# Minibinder mutations against a Paenibacillus integron gene cassette protein

The target was an integron gene cassette protein from Paenibacillus.

Target sequence: MPHIKAIQTPLGELHGRDAVYLDQVHMNYAKKELVLKGEINGGLASEAVDDFVPYELIFTGVYYFNMIELDVALDMPEQKYTQGSSFDELTDTPLLATIASARGKNLKHFLLKTYDDILEIACRDYKMTI

Starting binder: QLSLERRRRAREANRDLVRLLRRAPGSSPEEFERALEAFLRAYESPEFRADILRMFESHYEFLVRYPRGEGQAEFLEDFRKFLEELRERQ

Predicted complex (target, then binder):
Amino acid sequence: MPHIKAIQTPLGELHGRDAVYLDQVHMNYAKKELVLKGEINGGLASEAVDDFVPYELIFTGVYYFNMIELDVALDMPEQKYTQGSSFDELTDTPLLATIASARGKNLKHFLLKTYDDILEIACRDYKMTI
Amino acid sequence: QLSLERRRRAREANRDLVRLLRRAPGSSPEEFERALEAFLRAYESPEFRADILRMFESHYEFLVRYPRGEGQAEFLEDFRKFLEELRERQ
């Protein structure tokens, strides 16, 4: 059974579709690095801030990246995106089991829900700068 | 293009709502209600109505989960009632 854990960002937990706005997506293929930039709605962060806050997310050692427009994802027959926080780590997932058979077990599985898109990433690590 | 403009409007509305909700525990029920009505007049439109409802739901559920101190119960009850009224308009 997959386990979902809300990531504790520098602003604490983030919740809802209105918490994270995605402005830029950059993939550095040679480095296997995914860089996301945008703003966080500080009012929907558990360490609340009374404004929007710019962020940068860098995922390193990326082996899987998927981005689905949110309204398309919500229309899919299987609703796997309706639980958890805006930024979750998933464990014991079929995706990790598949990748582990080819690349070993030192990988993490993330789900990021933004205003317009849902992003799913399997990678070695991430860094969030605020 | 429409997604980008809708995203910009959503950010503007969310920023204003955050500021309104920050002041809510320190205001009277009448002041809070007037502020919410003014917010709706500023942002309500047929194209944006679903976004506003979802936005209010997100903020309400968040404040229930992460209350910002003592004395939140009355303000949150007023917010809950307002949200129920908005849902009934759908």
């Amino acid at each position: 059974m997959p386990h979902i854990k809300a990531i504790q960002t520098p602003l604490g937990e983030l919740h809802g579709r209105d918490a994270v706005y995605l402005d830029q997506v950059h993939m550095n293929y040679a480095k296997k690095e995914l860089v996301l930039k945008g703003e966080i709605n500080g009012g929907l962060a558990s360490e609340a801030v009374d404004d929007f806050v710019p962020y940068e997310l860098i995922f390193t050692g990326v082996y899987y990246f998927n981005m689905i427009e949110l309204d398309v994802a919500l229309d899919m027959p299987e609703q796997k995106y309706t639980q958890g926080s805006s930024f979750d780590e998933l464990t014991d997932t079929p995706l990790l089991a598949t990748i582990a058979s080819a690349r070993g077990k030192n990988l993490k599985h993330f789900l990021l829900k933004t205003y317009d898109d849902i992003l799913e990433i399997a990678c070695r690590d991430y860094k969030m700068t605020i | 293009q429409l997604s980008l403009e809708r995203r910009r409007r959503a950010r503007e509305a969310n920023r204003d709502l955050v500021r309104l909700l920050r002041r809510a525990p320190g205001s009277s029920p009448e002041e809070f209600e007037r502020a919410l009505e003014a917010f709706l007049r500023a942002y309500e439109s047929p194209e944006f109505r679903a976004d506003i409802l979802r936005m209010f739901e997100s903020h309400y559920e968040f404040l229930v989960r992460y209350p910002r101190g003592e004395g939140q119960a009355e303000f949150l009850e007023d917010f809950r009632k307002f949200l129920e009224e908005l849902r009934e308009r759908q």

All structures and effects described here come from a predictive model rather than from measurement, and real binding may differ.

## 1. R11E

Binder Arg11, in helix 1, formed salt bridges with target Asp23 and Glu39 and lay against target Tyr21 and Phe52. The mutant was predicted to bind far worse than the starting design. The model could not place it reliably, probably because a carboxylate now faced the acids that arginine had paired with.

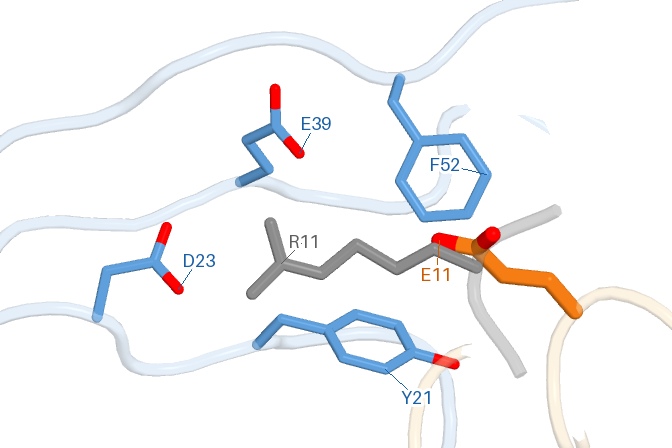
R11E beside target Tyr21, Asp23, Glu39 and Phe52, with the old side chain gray, the new one orange and target residues blue. Dashes in these pictures mark polar contacts in a single prediction; a bond that most other predictions lack is treated as absent in the text.

## 2. D51E

In binder helix 3, Asp51 hydrogen-bonded to target Tyr115. Predicted affinity increased, and this mutant became the current lead. Glu51 kept the hydrogen bond and also rested against the tyrosine. Its extra methylene probably added enough contact to outweigh sitting near the like charge of target Asp18.

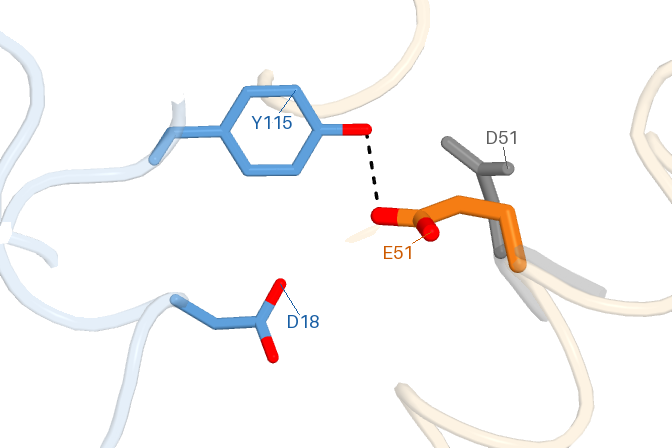
D51E with target Asp18 and Tyr115.

## 3. S58D

Ser58, in helix 3 of the current lead, only grazed target His15, Asp18 and Leu44. Predicted affinity was essentially unchanged, and the mutation was not kept. Asp58 touched target Gly16 and hydrogen-bonded to the backbone of target Arg17 and Asp18. However, it lay near the Asp18 carboxylate, which lost its salt bridge to binder Arg54, so gains and costs may have cancelled.

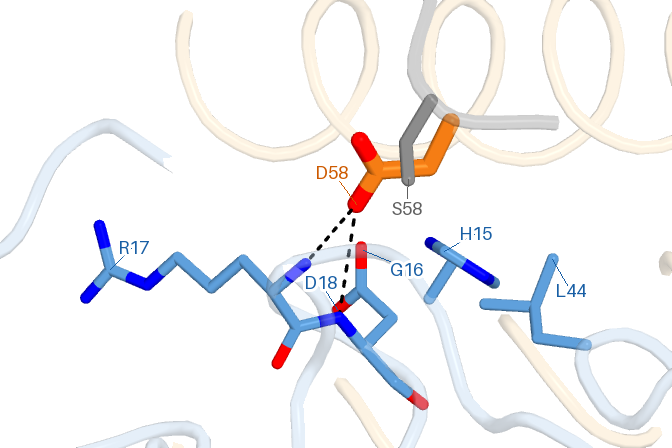
S58D with target His15, Gly16, Arg17, Asp18 and Leu44.

## 4. R6Y/R15F/F62L

In binder helix 1, Arg6 brushed target Tyr115, while Arg15 paired with target Asp51 and touched target Phe52. Binder Phe62, in helix 3, covered target His15, Leu44, Ala45 and Ser46. The combination was computed to be highly unfavorable and gave no trustworthy complex. Losing a salt bridge or shrinking the side chain at 62 could have contributed, but the effects could not be separated.

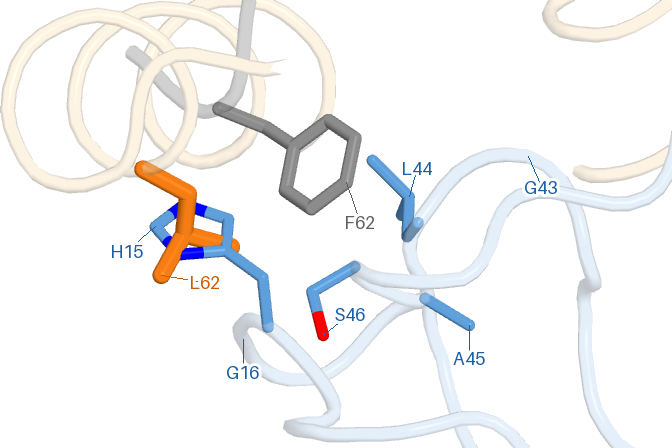
F62L overlaid on the lead's pose, near target His15, Leu44, Ala45 and Ser46.

## 5. R6E/A10S/R68P

Binder Arg6 and Ala10, in helix 1, touched target Tyr115, the former only lightly. Arg68, in the binder loop after helix 3, leaned on target Ala48. This mutant underperformed the current lead by a wide margin in silico, and its placement was uncertain. Proline may have distorted the loop, or the added negative charge may have suited the acidic target surface poorly.

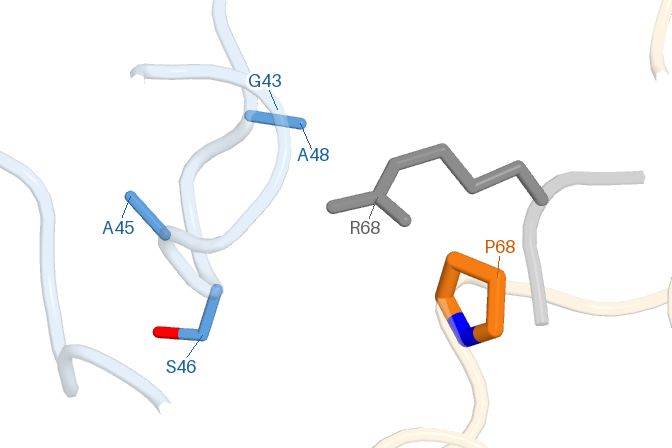
R68P overlaid on the lead's pose, near target Gly43, Ala45, Ser46 and Ala48.

## 6. R6Q/R7M

Next to binder Arg6, with its light touch on target Tyr115, Arg7 lay against target Tyr115 and Asp116 and formed a salt bridge with the latter. Predicted affinity fell steeply, and no dependable binding mode emerged. Methionine cannot form that bridge, a plausible cause, although the loss of Arg6 may also have mattered.

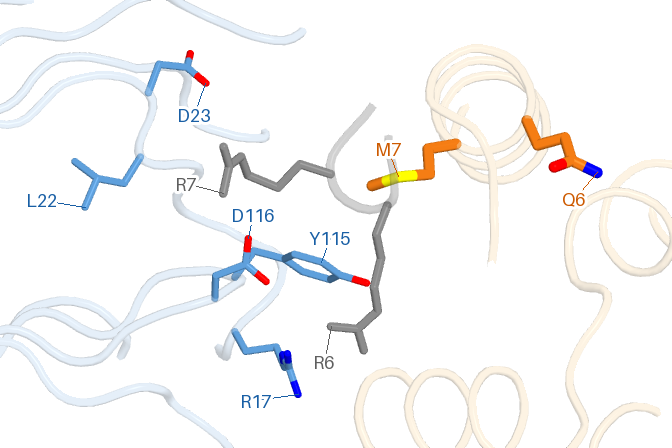
R6Q/R7M overlaid on the lead's pose, near target Arg17, Leu22, Asp23, Tyr115 and Asp116.

## 7. R68L

Binder loop residue Arg68 rested against target Ala48. The mutant was predicted to bind much worse and could not be positioned with confidence. That modest contact does not explain so large an effect. The arginine's charge or its influence on the loop may have mattered, which would also fit the result with R6E/A10S/R68P.

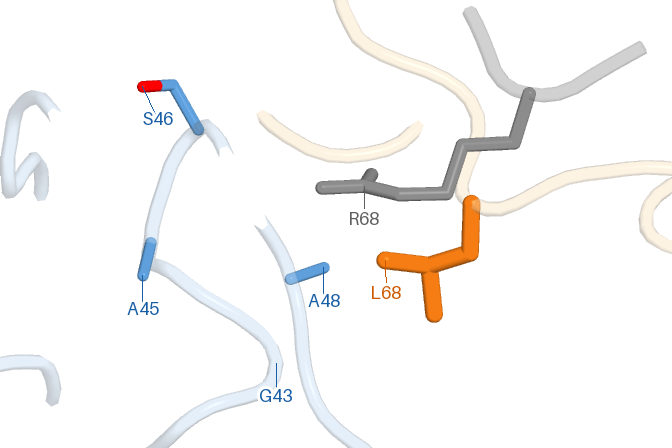
R68L with target Gly43, Ala45, Ser46 and Ala48.

## 8. N14D/R22V/R65K

Binder Asn14, in helix 1, hydrogen-bonded to target Asp18, Tyr21 and Asn41 and touched target Phe52. Binder Arg22 (helix 1) and Arg65 (helix 3) formed salt bridges with target Asp50 and Glu13, respectively. Together the mutations were computed to be strongly unfavorable, leaving the complex poorly defined. Aspartate at 14 would replace a hydrogen-bond donor with a negative charge beside target Asp18, and valine cannot pair with target Asp50. Either could have been responsible.

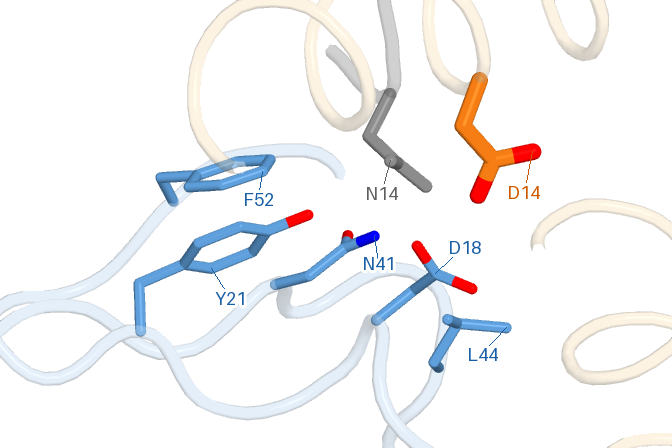
N14D overlaid on the lead's pose, near target Asp18, Tyr21, Asn41 and Phe52.

## 9. S3R/S58E

Binder Ser3, early in helix 1, hydrogen-bonded to target Asp116, while binder Ser58 made only glancing contact with target His15, Asp18 and Leu44. Predicted affinity increased greatly, making this mutant the current lead.

Arg3 formed a salt bridge with target Glu69 and touched target Asp116. Glu58 hydrogen-bonded to the backbone of target Arg17 and Asp18 and, despite the nearby like charge, fitted against target Gly16, Asp18 and Leu44. Glutamate's length may let it reach that backbone more comfortably than aspartate did, although Arg3 could also account for the gain. Elsewhere, binder Tyr66 gained a hydrogen bond to target His15 and binder Arg68 to the backbone of target Gly43, while binder Arg15 lost its bridge to target Asp51.

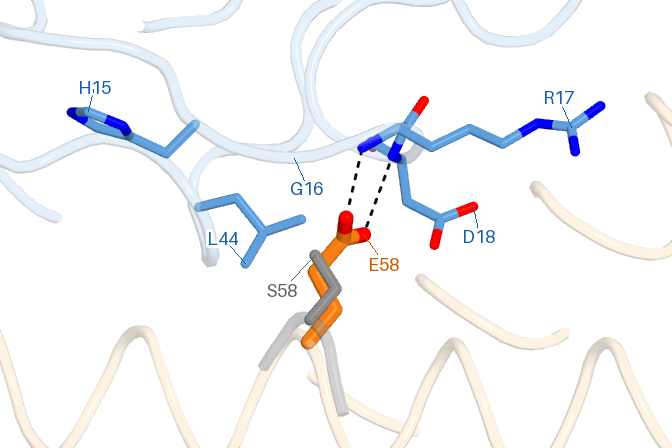
S58E with target His15, Gly16, Arg17, Asp18 and Leu44.

## 10. R6E/R7N/R15I

In helix 1 of the current lead, Arg6 hydrogen-bonded to target Tyr115, near target Arg17. Binder Arg7 and Arg15 formed salt bridges with target Asp116 and Glu39, respectively, and lay against target aromatic rings. The mutant underperformed in silico and was dropped.

Glu6 scarcely reached target Tyr115. Asn7 and Ile15 kept the aromatic contacts, and Asn7 hydrogen-bonded to target Asp116, but the salt bridges were gone. Binder Asn14 also lost its hydrogen bond to target Tyr21. Stripping positive charge from a helix facing acids was the likely cost.

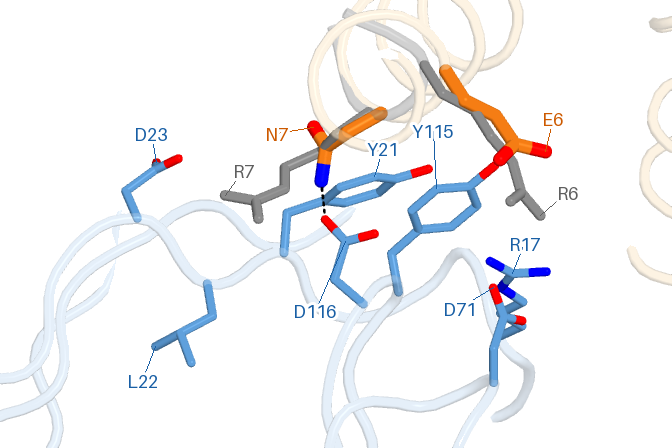
R6E/R7N with target Arg17, Tyr21, Tyr115 and Asp116.

## 11. E51M/E58L/F62L

Along binder helix 3, Glu51 hydrogen-bonded to target Tyr115, Glu58 held the backbone of target Arg17 and Asp18, and Phe62 covered target His15 and Leu44 through Ser46. Predicted affinity decreased.

Met51 hardly met the tyrosine, Leu58 touched only target Gly16 and Leu44, and Leu62 lost target Ala45 and Ser46. Removing the carboxylates relieved the like charges around target Asp18, but this apparently did not repay the lost hydrogen bonds and packing.

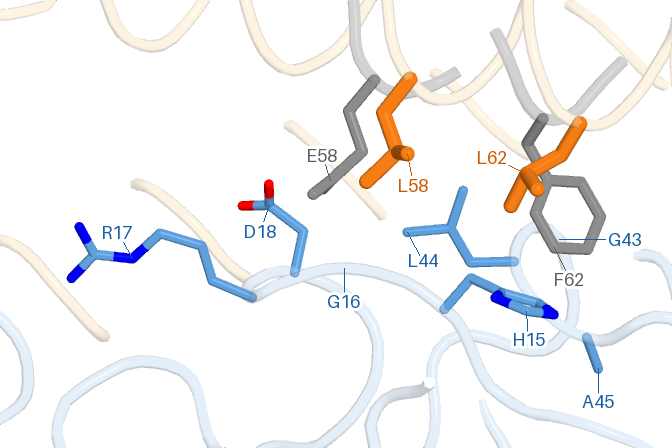
E58L/F62L with target His15, Gly16, Arg17, Asp18, Leu44 and Ala45.

## 12. A10S/V18N/Y66F

In binder helix 1, Ala10 touched target Tyr115, and Val18 touched target Gly43 and Asp50. Binder loop residue Tyr66 hydrogen-bonded to target Glu13 and His15 and lay against target His15 and Ser46. The mutant was predicted to bind better and took over as the current lead.

Ser10 stayed against target Tyr115 and added a hydrogen bond to target Tyr21. Asn18 traded the valine's contacts for a hydrogen bond to target Asn41, while Phe66 kept only target Ser46. The new polar contacts on helix 1 may have outweighed the loss of the tyrosine hydroxyl, though no mutation was tested alone.

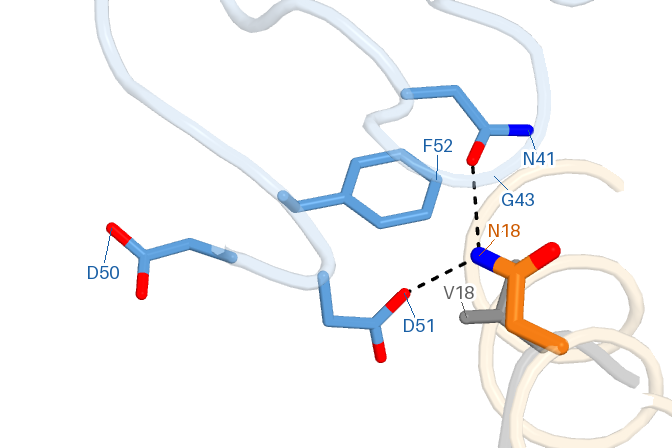
V18N with target Asn41, Gly43, Asp50, Asp51 and Phe52.

## 13. Q1G

Gln1, at the binder's N-terminus, had no lasting contact with the target. The mutation was computed to be neutral and was not adopted. Gly1 was equally uninvolved. Hydrogen bonds appeared from binder Arg7 to the backbone of target Leu22 and from binder Ser10 to target Asp18, without evident benefit.

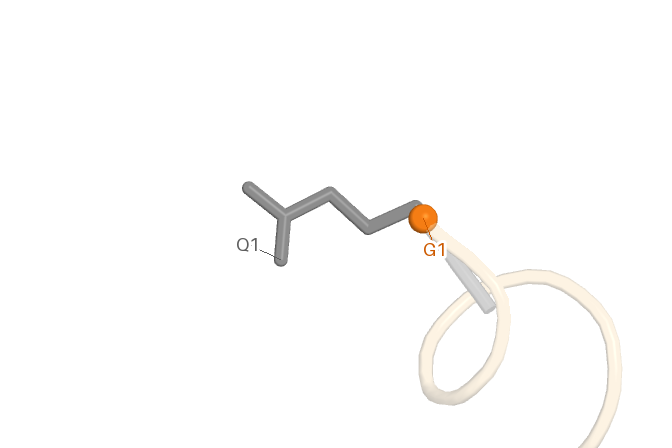
Q1G, with no target residue close enough to draw.

## 14. L2E

Binder Leu2, at the start of helix 1, did not engage the target. Predicted affinity stayed about level, so the current lead stood. Glu2 also stayed clear, which probably made its charge harmless. The same extra hydrogen bonds appeared as with Q1G, suggesting small variations in the modelled pose.

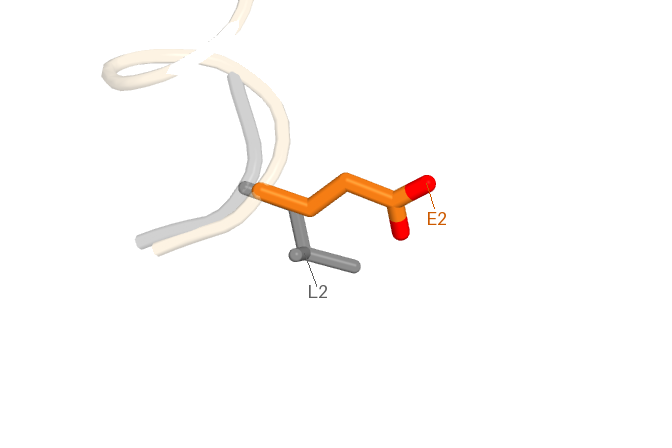
L2E, with no target residue near enough to show.

## 15. N14D/R54H/H59Q

Binder Asn14 hydrogen-bonded to target Asp18, Tyr21 and Asn41. In binder helix 3, Arg54 formed a salt bridge with target Asp18 while lying against target Arg17, and His59 touched target Leu44. The mutant was predicted to bind far worse, and the model settled on no reliable arrangement. Target Asp18 would have lost a positive partner and gained an acidic neighbor, a likely source of repulsion. This matched the earlier result involving N14D, but neither mutant isolated it.

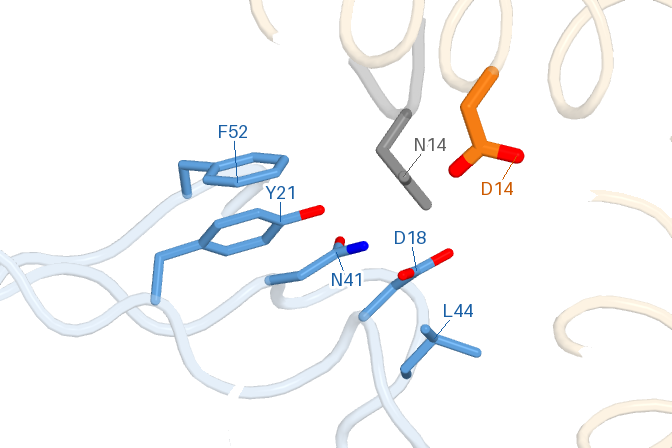
N14D overlaid on the lead's pose, near target Asp18, Tyr21, Asn41, Leu44 and Phe52.

## 16. E88R

Glu88, in binder helix 4, made no steady contact with the target. The mutant performed like the current lead in silico and was not retained. Arg88 found no partner either, although binder Ser10 again bonded to target Asp18. Positive charge away from the interface seemed to offer little.

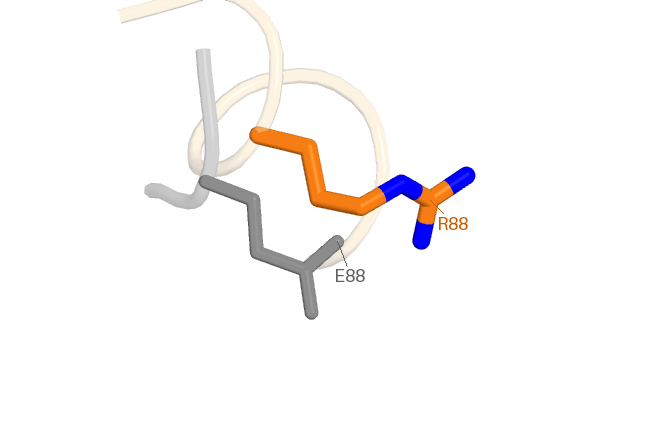
E88R, with no target residue within drawing range.

## 17. L2E/R23A/R41E

Binder Leu2 and Arg23 (helix 1) and Arg41 (helix 2) all lay outside the interface. Predicted affinity hardly moved, and the current lead was kept. None of the replacements engaged the target, and the bond from binder Ser10 to target Asp18 recurred. The binder had become considerably more negative, so local charge pairing probably mattered more than net charge.

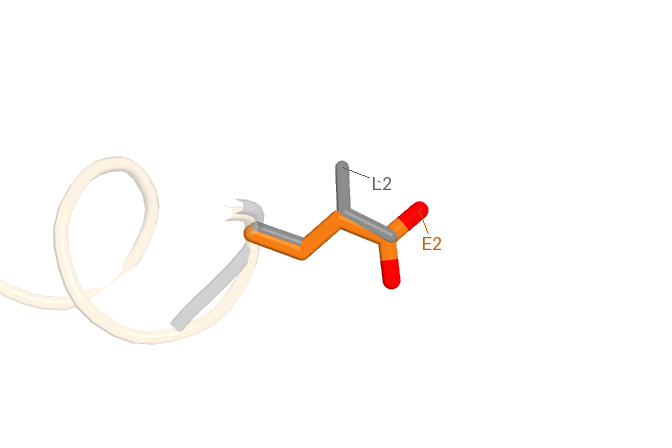
L2E, with no target residue close enough to include.

## 18. E58S/F62L/F66W

Binder Glu58 hydrogen-bonded to the backbone of target Arg17 and Asp18, Phe62 spanned target His15 and Leu44 through Ser46, and Phe66 touched target Ser46. The combination was computed to be unfavorable.

Ser58 touched only target Leu44, Leu62 lost target Ser46, and binder Asn14 no longer pressed against target Asp18. Trp66 added contact with target Glu13, binder Glu61 hydrogen-bonded to target His15, and binder Arg68 paired with target Asp50. These gains apparently could not offset the lost backbone bonds and the smaller side chain at 62.

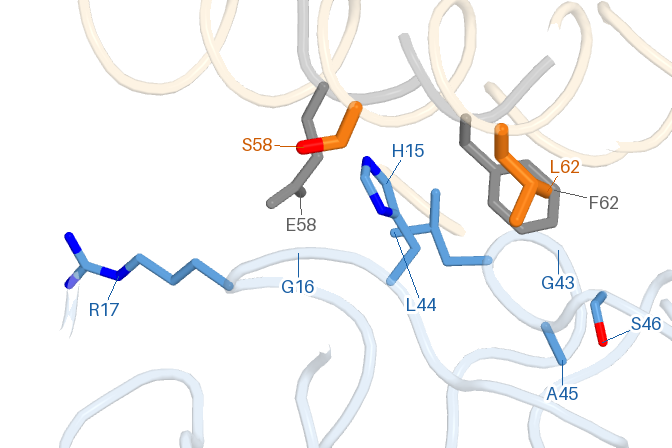
E58S/F62L with target His15, Gly16, Arg17, Leu44, Ala45 and Ser46.

## 19. R23A/R65K/F82I

Binder Arg65, in helix 3, formed a salt bridge with target Glu13, whereas binder Arg23 (helix 1) and Phe82 (helix 4) had no stable target contacts. The mutant was predicted to bind about as well as the current lead and did not replace it. Lys65 preserved the bridge, while Ala23 and Ile82 stayed out of contact. R65K was therefore an unlikely cause of the drop in mutant 8.

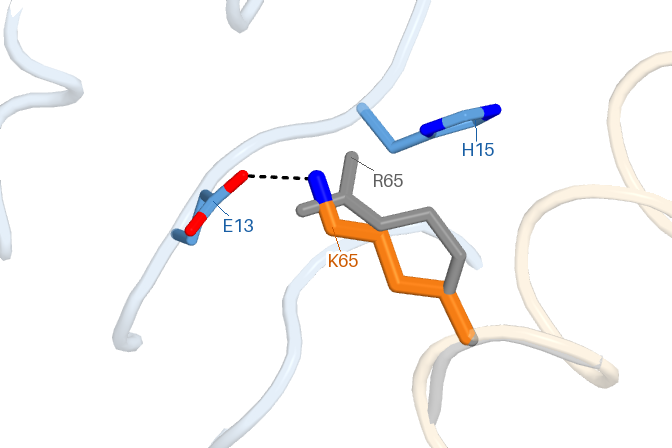
R65K with target Glu13 and His15.

## Final design and what the predictions favor

The best design was mutant 12, carrying S3R/A10S/V18N/D51E/S58E/Y66F. It was predicted to bind far better than the starting binder, with a confidently modelled interface.

Final binder: QLRLERRRRSREANRDLNRLLRRAPGSSPEEFERALEAFLRAYESPEFRAEILRMFEEHYEFLVRFPRGEGQAEFLEDFRKFLEELRERQ

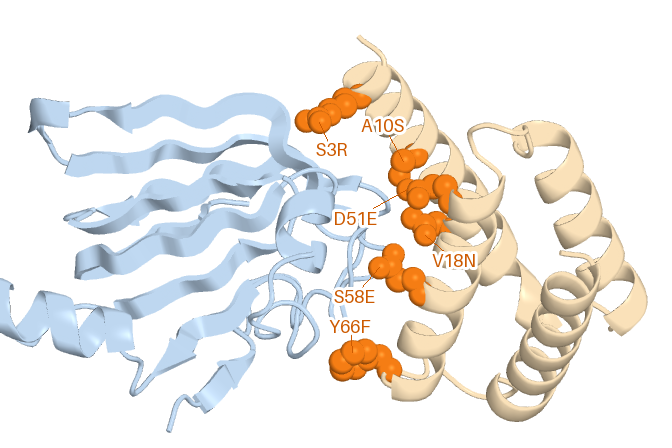
The whole final complex, with the target pale blue, the binder pale orange and side chains that differ from the start as orange spheres.

On binder helix 1, the predictions favored arginines at 7, 11 and 15, which reached target Asp116, Asp23 and Glu39 while lying against aromatic rings. Arg11 had the most direct support. Neutral polar side chains suited positions 10, 14 and 18, hydrogen-bonding among target Asp18, Tyr21 and Asn41. Arg3 arrived with the large predicted gain, but its salt bridge was not among the final contacts.

On binder helix 3, the predictions favored glutamate at 51 for target Tyr115 and at 58 for the backbone of target Arg17 and Asp18, with binder Arg54 pairing with the Asp18 side chain. Binder His59 and a broad aromatic at 62 covered the target loop around Leu44, with binder Phe66 alongside. Either arginine or lysine at 65 served target Glu13.

The predictions argued against glutamate at binder position 11 and against replacing Arg68, despite its sparse contacts. Aspartate at 14, leucine at 62 and the loss of Arg6, Arg7, Arg15 or Glu58 also looked best avoided, although these were only tested in combinations. Binder positions 1, 2, 23, 41, 82 and 88 tolerated the changes tried but offered no predicted gain.